# Editing a nanobody against a Proteus mirabilis acetyltransferase

The target is an acetyltransferase from Proteus mirabilis, possibly a single domain of it.

Target sequence: MKCLTAIDKSIINNPFYVIDDKKLSIPVASGFLDLKTGFAEAIFTLPECMGKGYAGLILKQLQYEAKQRNFVQLFLDATPNAMLFYLKQGFTVLEEREYYSSLAQANLHCYRMYIDL

Starting nanobody, numbered sequentially: QVQLVESGGGLAKPGGSLRLSCVATGTIRRINFMGWYRQAPGKDRELVAEIIGSDRINYADSVKGRFTISRDDAKNAVYLQMSDLKSEDTAVYYCNINPVVPGPGRRTSENYWGQGTRVTVSS

In silico complex, binder last:
Amino acid sequence: MKCLTAIDKSIINNPFYVIDDKKLSIPVASGFLDLKTGFAEAIFTLPECMGKGYAGLILKQLQYEAKQRNFVQLFLDATPNAMLFYLKQGFTVLEEREYYSSLAQANLHCYRMYIDL
Amino acid sequence: QVQLVESGGGLAKPGGSLRLSCVATGTIRRINFMGWYRQAPGKDRELVAEIIGSDRINYADSVKGRFTISRDDAKNAVYLQMSDLKSEDTAVYYCNINPVVPGPGRRTSENYWGQGTRVTVSS
């Protein structure tokens, strides 16, 4: 996740949501809607905070933002580990994709998914 | 109905160039994303290049600096300029386009795939 002060202009101009956990006093979940593409991006939850519904709250808000802007669908690219979570949120798998990542030095898989708004 | 017409494949020498074209026909309001994939014999189909929305472009690491994806919105077309071709680029190349089509209560999540165009790079 890029810091807002480290400047990714797509983040600055896009609806961006962060959830803070008062007990931890830190941001524990985030995500944004890319208005140029219609994709939910940078959906993140701290590992120790997973399973508490934070990502679901972020996604509900991003769906709302997309619907208010007359998008007909919200898209995202999911890792295999997250695919079941997005299915439970009502997303549908559109395409399984494979690509080479030089950082990981391996082929990676992702699922392009969508939800009708 | 949306139909994809692919062209531009063929035989090339190492270091050579080819330009692939894919034109989507039919009634299309806009294109959500488009791209090129390839499948070599005995391998899974892999992403080569894609355009998402108006301006986000992704390339496979193996083709960065050698291939350029572009679009022509007036023609609903996507192109792949392939330069400095190598033997490992030998594959069948597939166009992928996800259009928004008109209609009441319509679904817009359909992917369309071309039938594939072969690229062979050999001396």

All structures and outcomes here are computed rather than measured.

## CDR2 and its neighbouring loops

Problem: The binder's Arg30 grazes target Phe71, its Ile52 rests on target Thr37 and Phe39, and its Arg56 meets target Thr37 and Glu41. What does R30W+I52W+R56N do?

Solution: The modelled interface deteriorates sharply, with no reliable pose, so the starting design remains the current lead. Crowding at position 52 or losing the salt bridge to target Glu41 could be responsible.

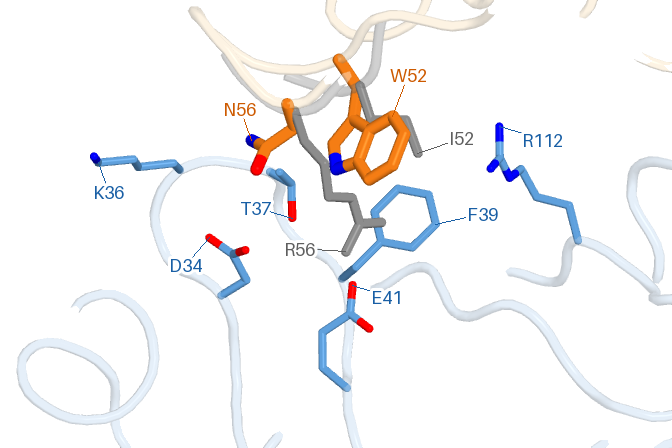
I52W+R56N on the earlier pose, with old side chains gray, new ones orange, and target residues, including Thr37, Phe39 and Glu41, blue. Only one of the repeated predictions is pictured each time, with dashes for its possible hydrogen bonds; some don't hold up in repeat predictions, and the text doesn't count them.

Problem: In CDR3, Arg107 brushes target Asp116, and Thr108 brushes target Gln73. How does R107Q+T108I fare?

Solution: The modelled interface improves, and this variant becomes the current lead. Gln107 just reaches target Val72 and Ile108 has no lasting partner, so the contacts leave the gain unexplained.

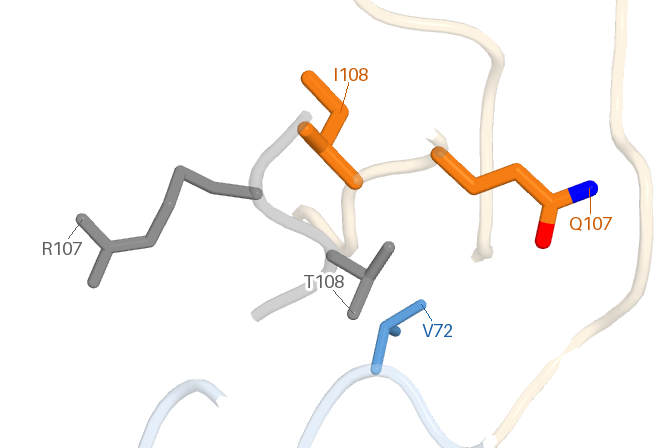
R107Q+T108I near target Val72, with the old binder overlaid on the new pose.

Problem: The binder's Glu50 forms salt bridges with target Arg97 and Arg112, as its Arg56 does with target Asp34 and Glu41. What follows from E50W+R56E?

Solution: A large deterioration of the modelled interface leaves the binder's placement uncertain. Charge matching probably suffers twice: tryptophan cannot balance the arginines, and glutamate would face two other acids.

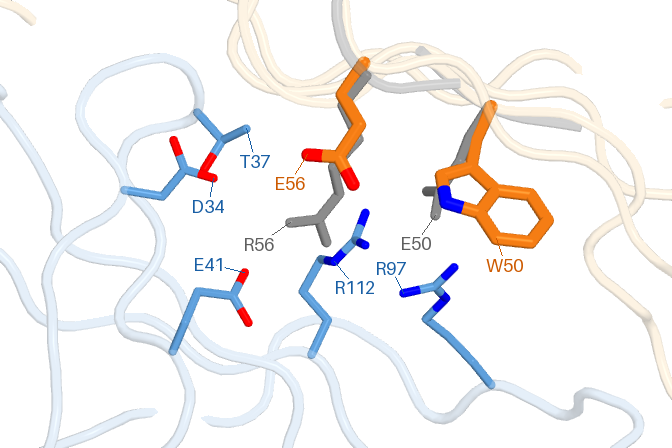
E50W+R56E on the earlier pose, with target Asp34, Glu41, Arg97 and Arg112.

Problem: Ile52 lies against target Thr37 and Phe39, while Ser109 hydrogen-bonds to target Gln73. What about I52W+S109E?

Solution: The modelled interface deteriorates badly, and no dependable pose emerges. Both variants containing Trp52 behave this way, suggesting limited room, although neither tests it alone.

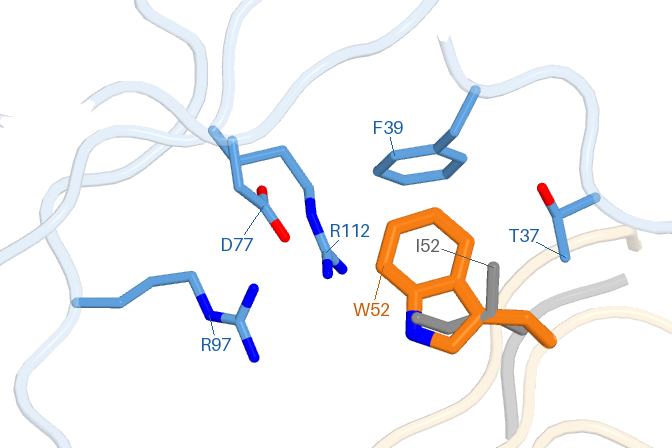
I52W on the earlier pose, with target Thr37, Phe39 and Asp77.

Problem: Ser54 skims target Lys36, and Gln107 skims target Val72. What happens with S54Q+Q107V?

Solution: Here the modelled interface deteriorates. Both new side chains stay peripheral, while the binder's Ser109 loses its packing against target Gln73, a possible cause.

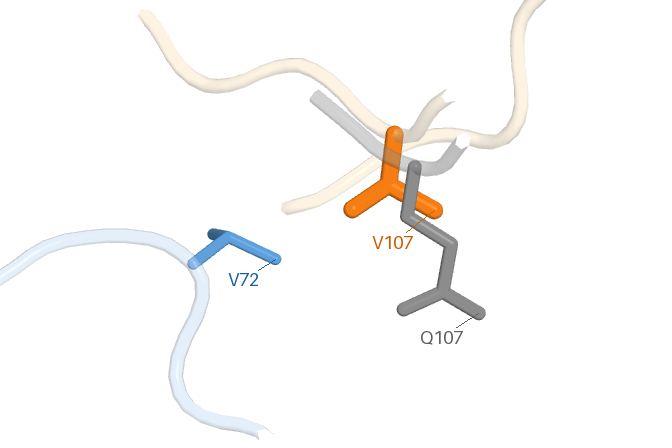
Q107V beside target Val72.

## The rim and the aromatic centre

Problem: Neither Arg29 nor Asn58 of the binder keeps steady contact with the target. What does R29D+N58F change?

Solution: The modelled interface improves, and both edits join the current lead. Asp29 has no steady partner, but Phe58 settles against target Tyr99, and the binder's Asp61 gains a backbone hydrogen bond with target Tyr100. Burying two aromatic surfaces together is the likeliest benefit, though the edits are not separated.

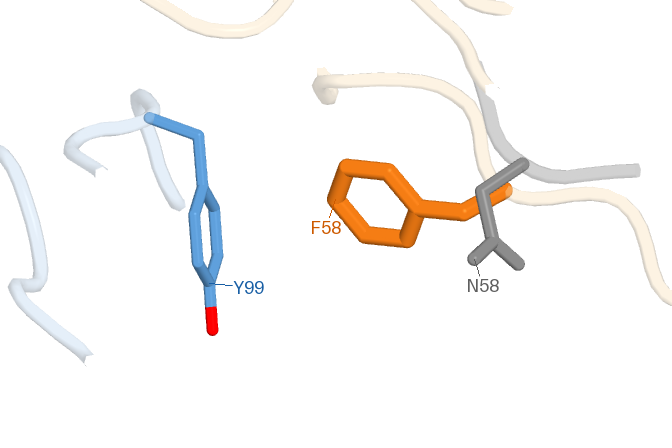
N58F beside target Tyr99.

Problem: Ser54 lightly touches target Lys36, and the binder's Pro99 has no regular partner. Where does S54D+P99A lead?

Solution: The modelled interface deteriorates greatly. Neither new residue engages the target. The binder's Tyr37 gains a hydrogen bond to target Glu95, but its Asp61 loses the backbone bond to target Tyr100. Removing a rigid proline may loosen CDR3, but the contacts offer no firm explanation.

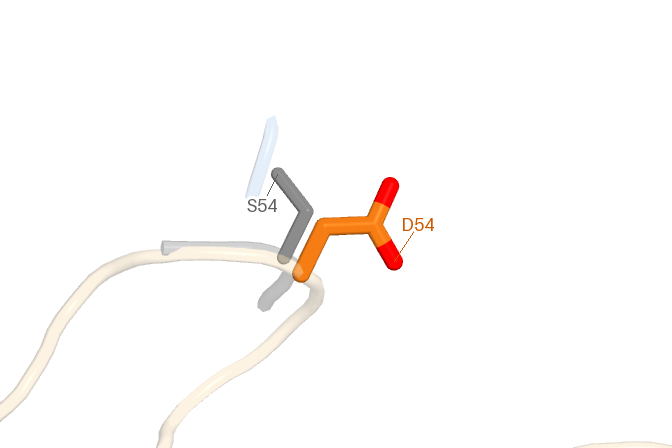
S54D, with no target residue close enough to draw.

Problem: Gly103 and Pro104 sit in CDR3 without persistent target contacts. How does G103S+P104A compare?

Solution: The modelled interface is essentially unchanged, and the current lead stays. The replacements also lack steady contacts, suggesting that this stretch tolerates small side chains.

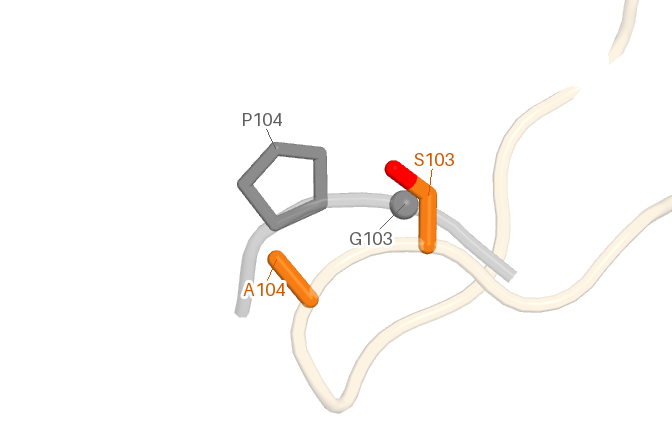
G103S+P104A, with no target residue within drawing range.

Problem: Phe33 in CDR1 nestles among target Phe39, Phe75, Leu94 and Arg112, while Asp55 now only grazes target Lys36. What comes of F33L+D55R?

Solution: The modelled interface deteriorates severely, without a trustworthy pose. Leucine may underfill the ring's space, and Arg55 could repel the target lysine.

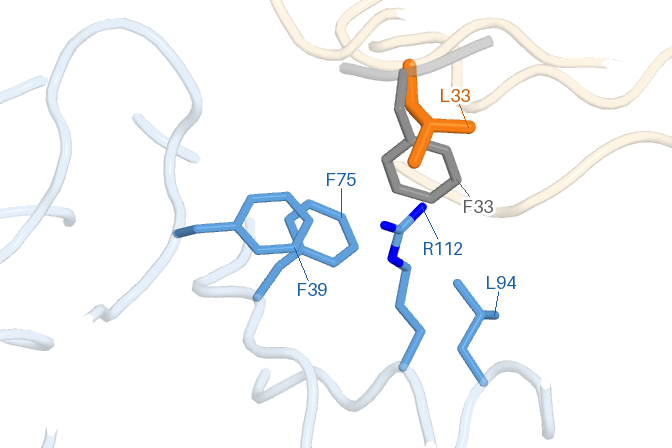
F33L on the earlier pose, among target Phe39, Phe75, Leu94 and Arg112.

## CDR3 and the target's strands

Problem: Ser109 packs against and hydrogen-bonds to target Gln73, Ser54 brushes target Lys36, and Pro99 lacks a steady contact. What does S54D+P99A+S109V do?

Solution: The modelled interface improves, and all three edits enter the current lead. Val109 lies against target Val72 and Gln73, and framework Glu46 now meets target Glu98. Asp54 and Ala99 remain unengaged. Because S54D+P99A alone does much worse on the same lead, S109V makes the difference, probably by covering target Val72 with a branched, nonpolar side chain.

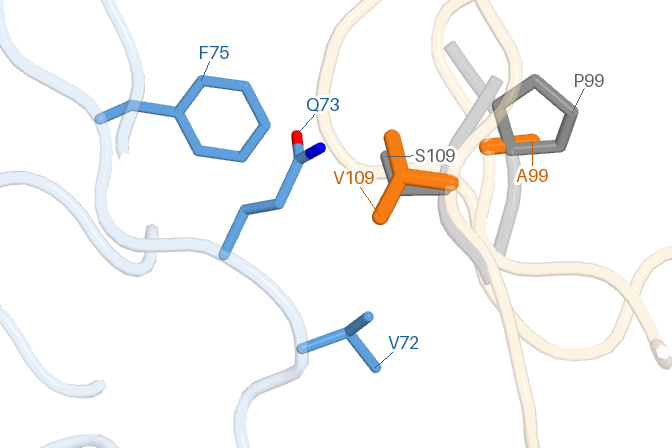
P99A+S109V with target Val72, Gln73 and Phe75.

Problem: Arg56 pairs with target Asp34 and Glu41, and Phe58 leans on target Tyr99. How does R56Y+F58D turn out?

Solution: The modelled interface deteriorates steeply, and the pose becomes unreliable. Tyrosine lacks the charge to pair with the acids, and aspartate lacks a ring, so two neighbouring anchors probably disappear together.

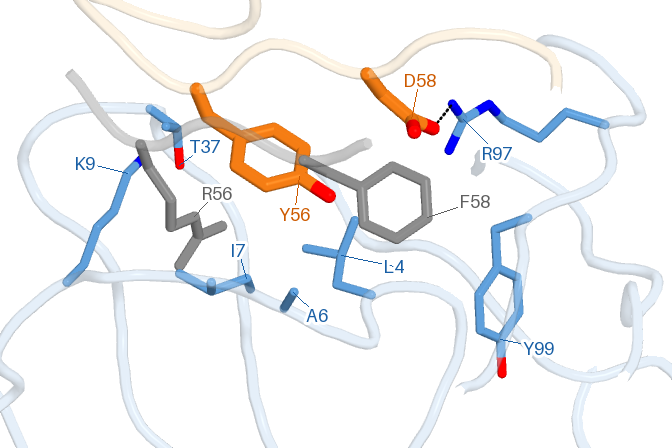
R56Y+F58D with target residues including Thr37, Arg97 and Tyr99.

Problem: The binder's Phe33 and Asn98 both touch target Phe75, with the ring also reaching target Phe39, Leu94 and Arg112. What is the effect of F33G+N98I?

Solution: Deterioration of the modelled interface is severe, with no credible placement. Glycine would leave a cavity that isoleucine at position 98 presumably cannot fill.

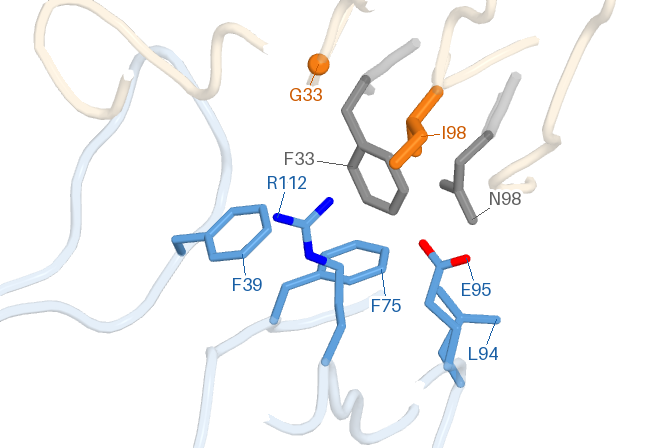
F33G+N98I with target Phe39, Phe75, Leu94 and Arg112.

Problem: Gln107 grazes target Val72, and Asn111 rests on target Leu94. What does Q107P+N111R bring?

Solution: The modelled interface deteriorates markedly, and the binder shifts. Arg111 forms a salt bridge with target Glu95, while framework Arg45 loses its own bridge to that residue and Glu46 leaves target Glu98. Arg30 gains contact with target Phe71, and Arg56 with target Phe39 and Asp77. The new arginine may compete for an occupied partner, or proline may distort the loop.

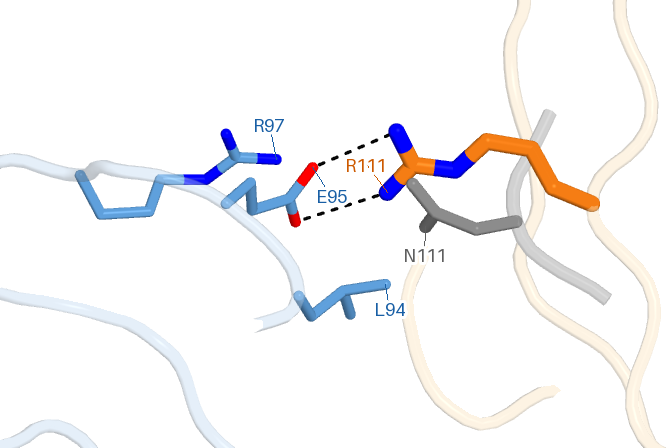
N111R with target Leu94, Glu95 and Arg97.

## Across the binding face

Problem: Phe33 and Ile52 share target Phe39, while Glu50 pairs with target Arg97 and Arg112. What happens under F33Y+E50T+I52M?

Solution: The modelled interface deteriorates heavily, leaving no convincing pose. Threonine cannot make those salt bridges, a plausible cause, although the added hydroxyl or longer methionine might also fit poorly.

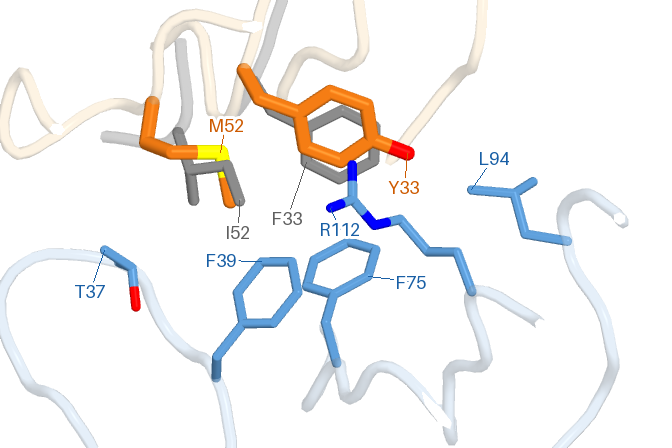
F33Y+I52M on the earlier pose, with target Thr37, Phe39, Phe75, Leu94 and Arg112.

Problem: Phe58 contacts target Tyr99, and Val109 covers target Val72 and Gln73. What if F58N+V109S restores the original residues?

Solution: With this pair, the modelled interface deteriorates. Asn58 lets go of the target, and Ser109 keeps only target Gln73, though the binder's Val100 picks up target Val72. Asp61 loses its backbone bond to target Tyr100 and its packing on target Ser101. This fits a benefit from nonpolar contact at the edited positions.

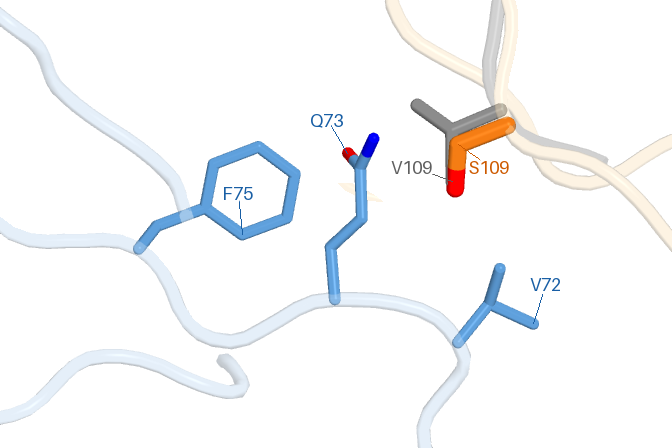
V109S with target Val72, Gln73 and Phe75.

Problem: The binder's Ile28 has no stable partner, Gln107 skims target Val72, and Asn111 sits against target Leu94. How does I28L+Q107Y+N111A fare?

Solution: The modelled interface deteriorates sharply, and no pose is dependable. Alanine may give up the contact with target Leu94, or tyrosine may crowd the loop, but the effects cannot be separated.

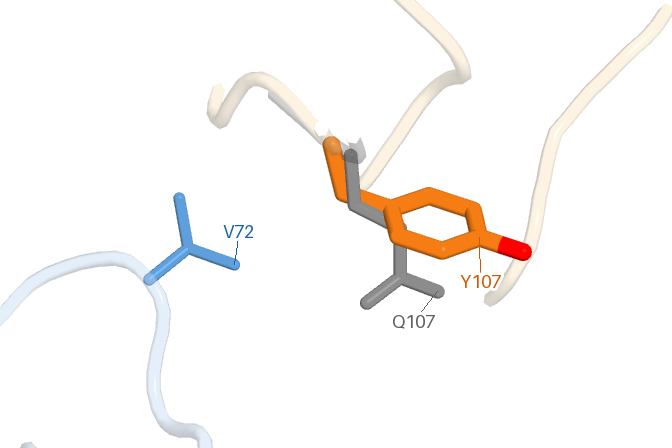
Q107Y on the earlier pose, near target Val72.

## What this target wants

The best design carries R29D+S54D+N58F+P99A+R107Q+T108I+S109V. Its interface is confidently modelled and predicted to be far better than the starting one.

Final sequence: QVQLVESGGGLAKPGGSLRLSCVATGTIDRINFMGWYRQAPGKDRELVAEIIGDDRIFYADSVKGRFTISRDDAKNAVYLQMSDLKSEDTAVYYCNINAVVPGPGRQIVENYWGQGTRVTVSS

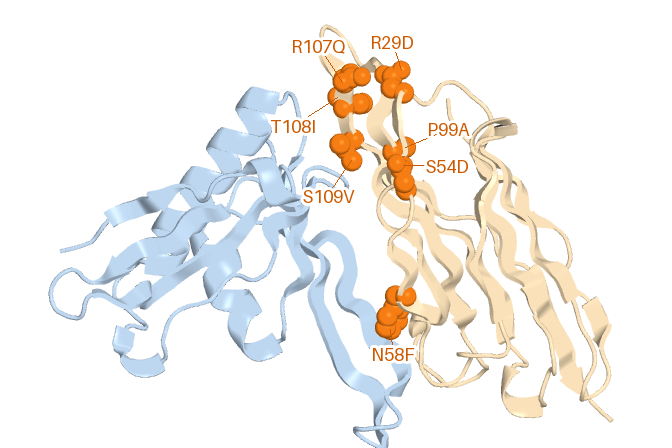
The final complex, with the target pale blue, the binder pale orange and the changed side chains as orange spheres.

The predictions favor a nonpolar centre: binder Phe33 against target Phe39, Phe75 and Leu94, with a compact Ile52 alongside. They also favor matched charges, with an acid at binder position 50 for target Arg97 and Arg112, and arginine at 56 for target Asp34 and Glu41. These preferences are inferred from combined edits.

Around that centre, they favor an aromatic ring at 58 for target Tyr99 and, most directly supported, valine at 109 for target Val72 and Gln73. The best model also keeps binder Asn98 and Asn111, plus backbone hydrogen bonds from framework Leu47 and Asp61 to target Glu98 and Tyr100.

The predictions weigh against shrinking position 33, putting tryptophan at 52, removing the charges at 50 and 56, or adding a salt bridge that displaces an existing one.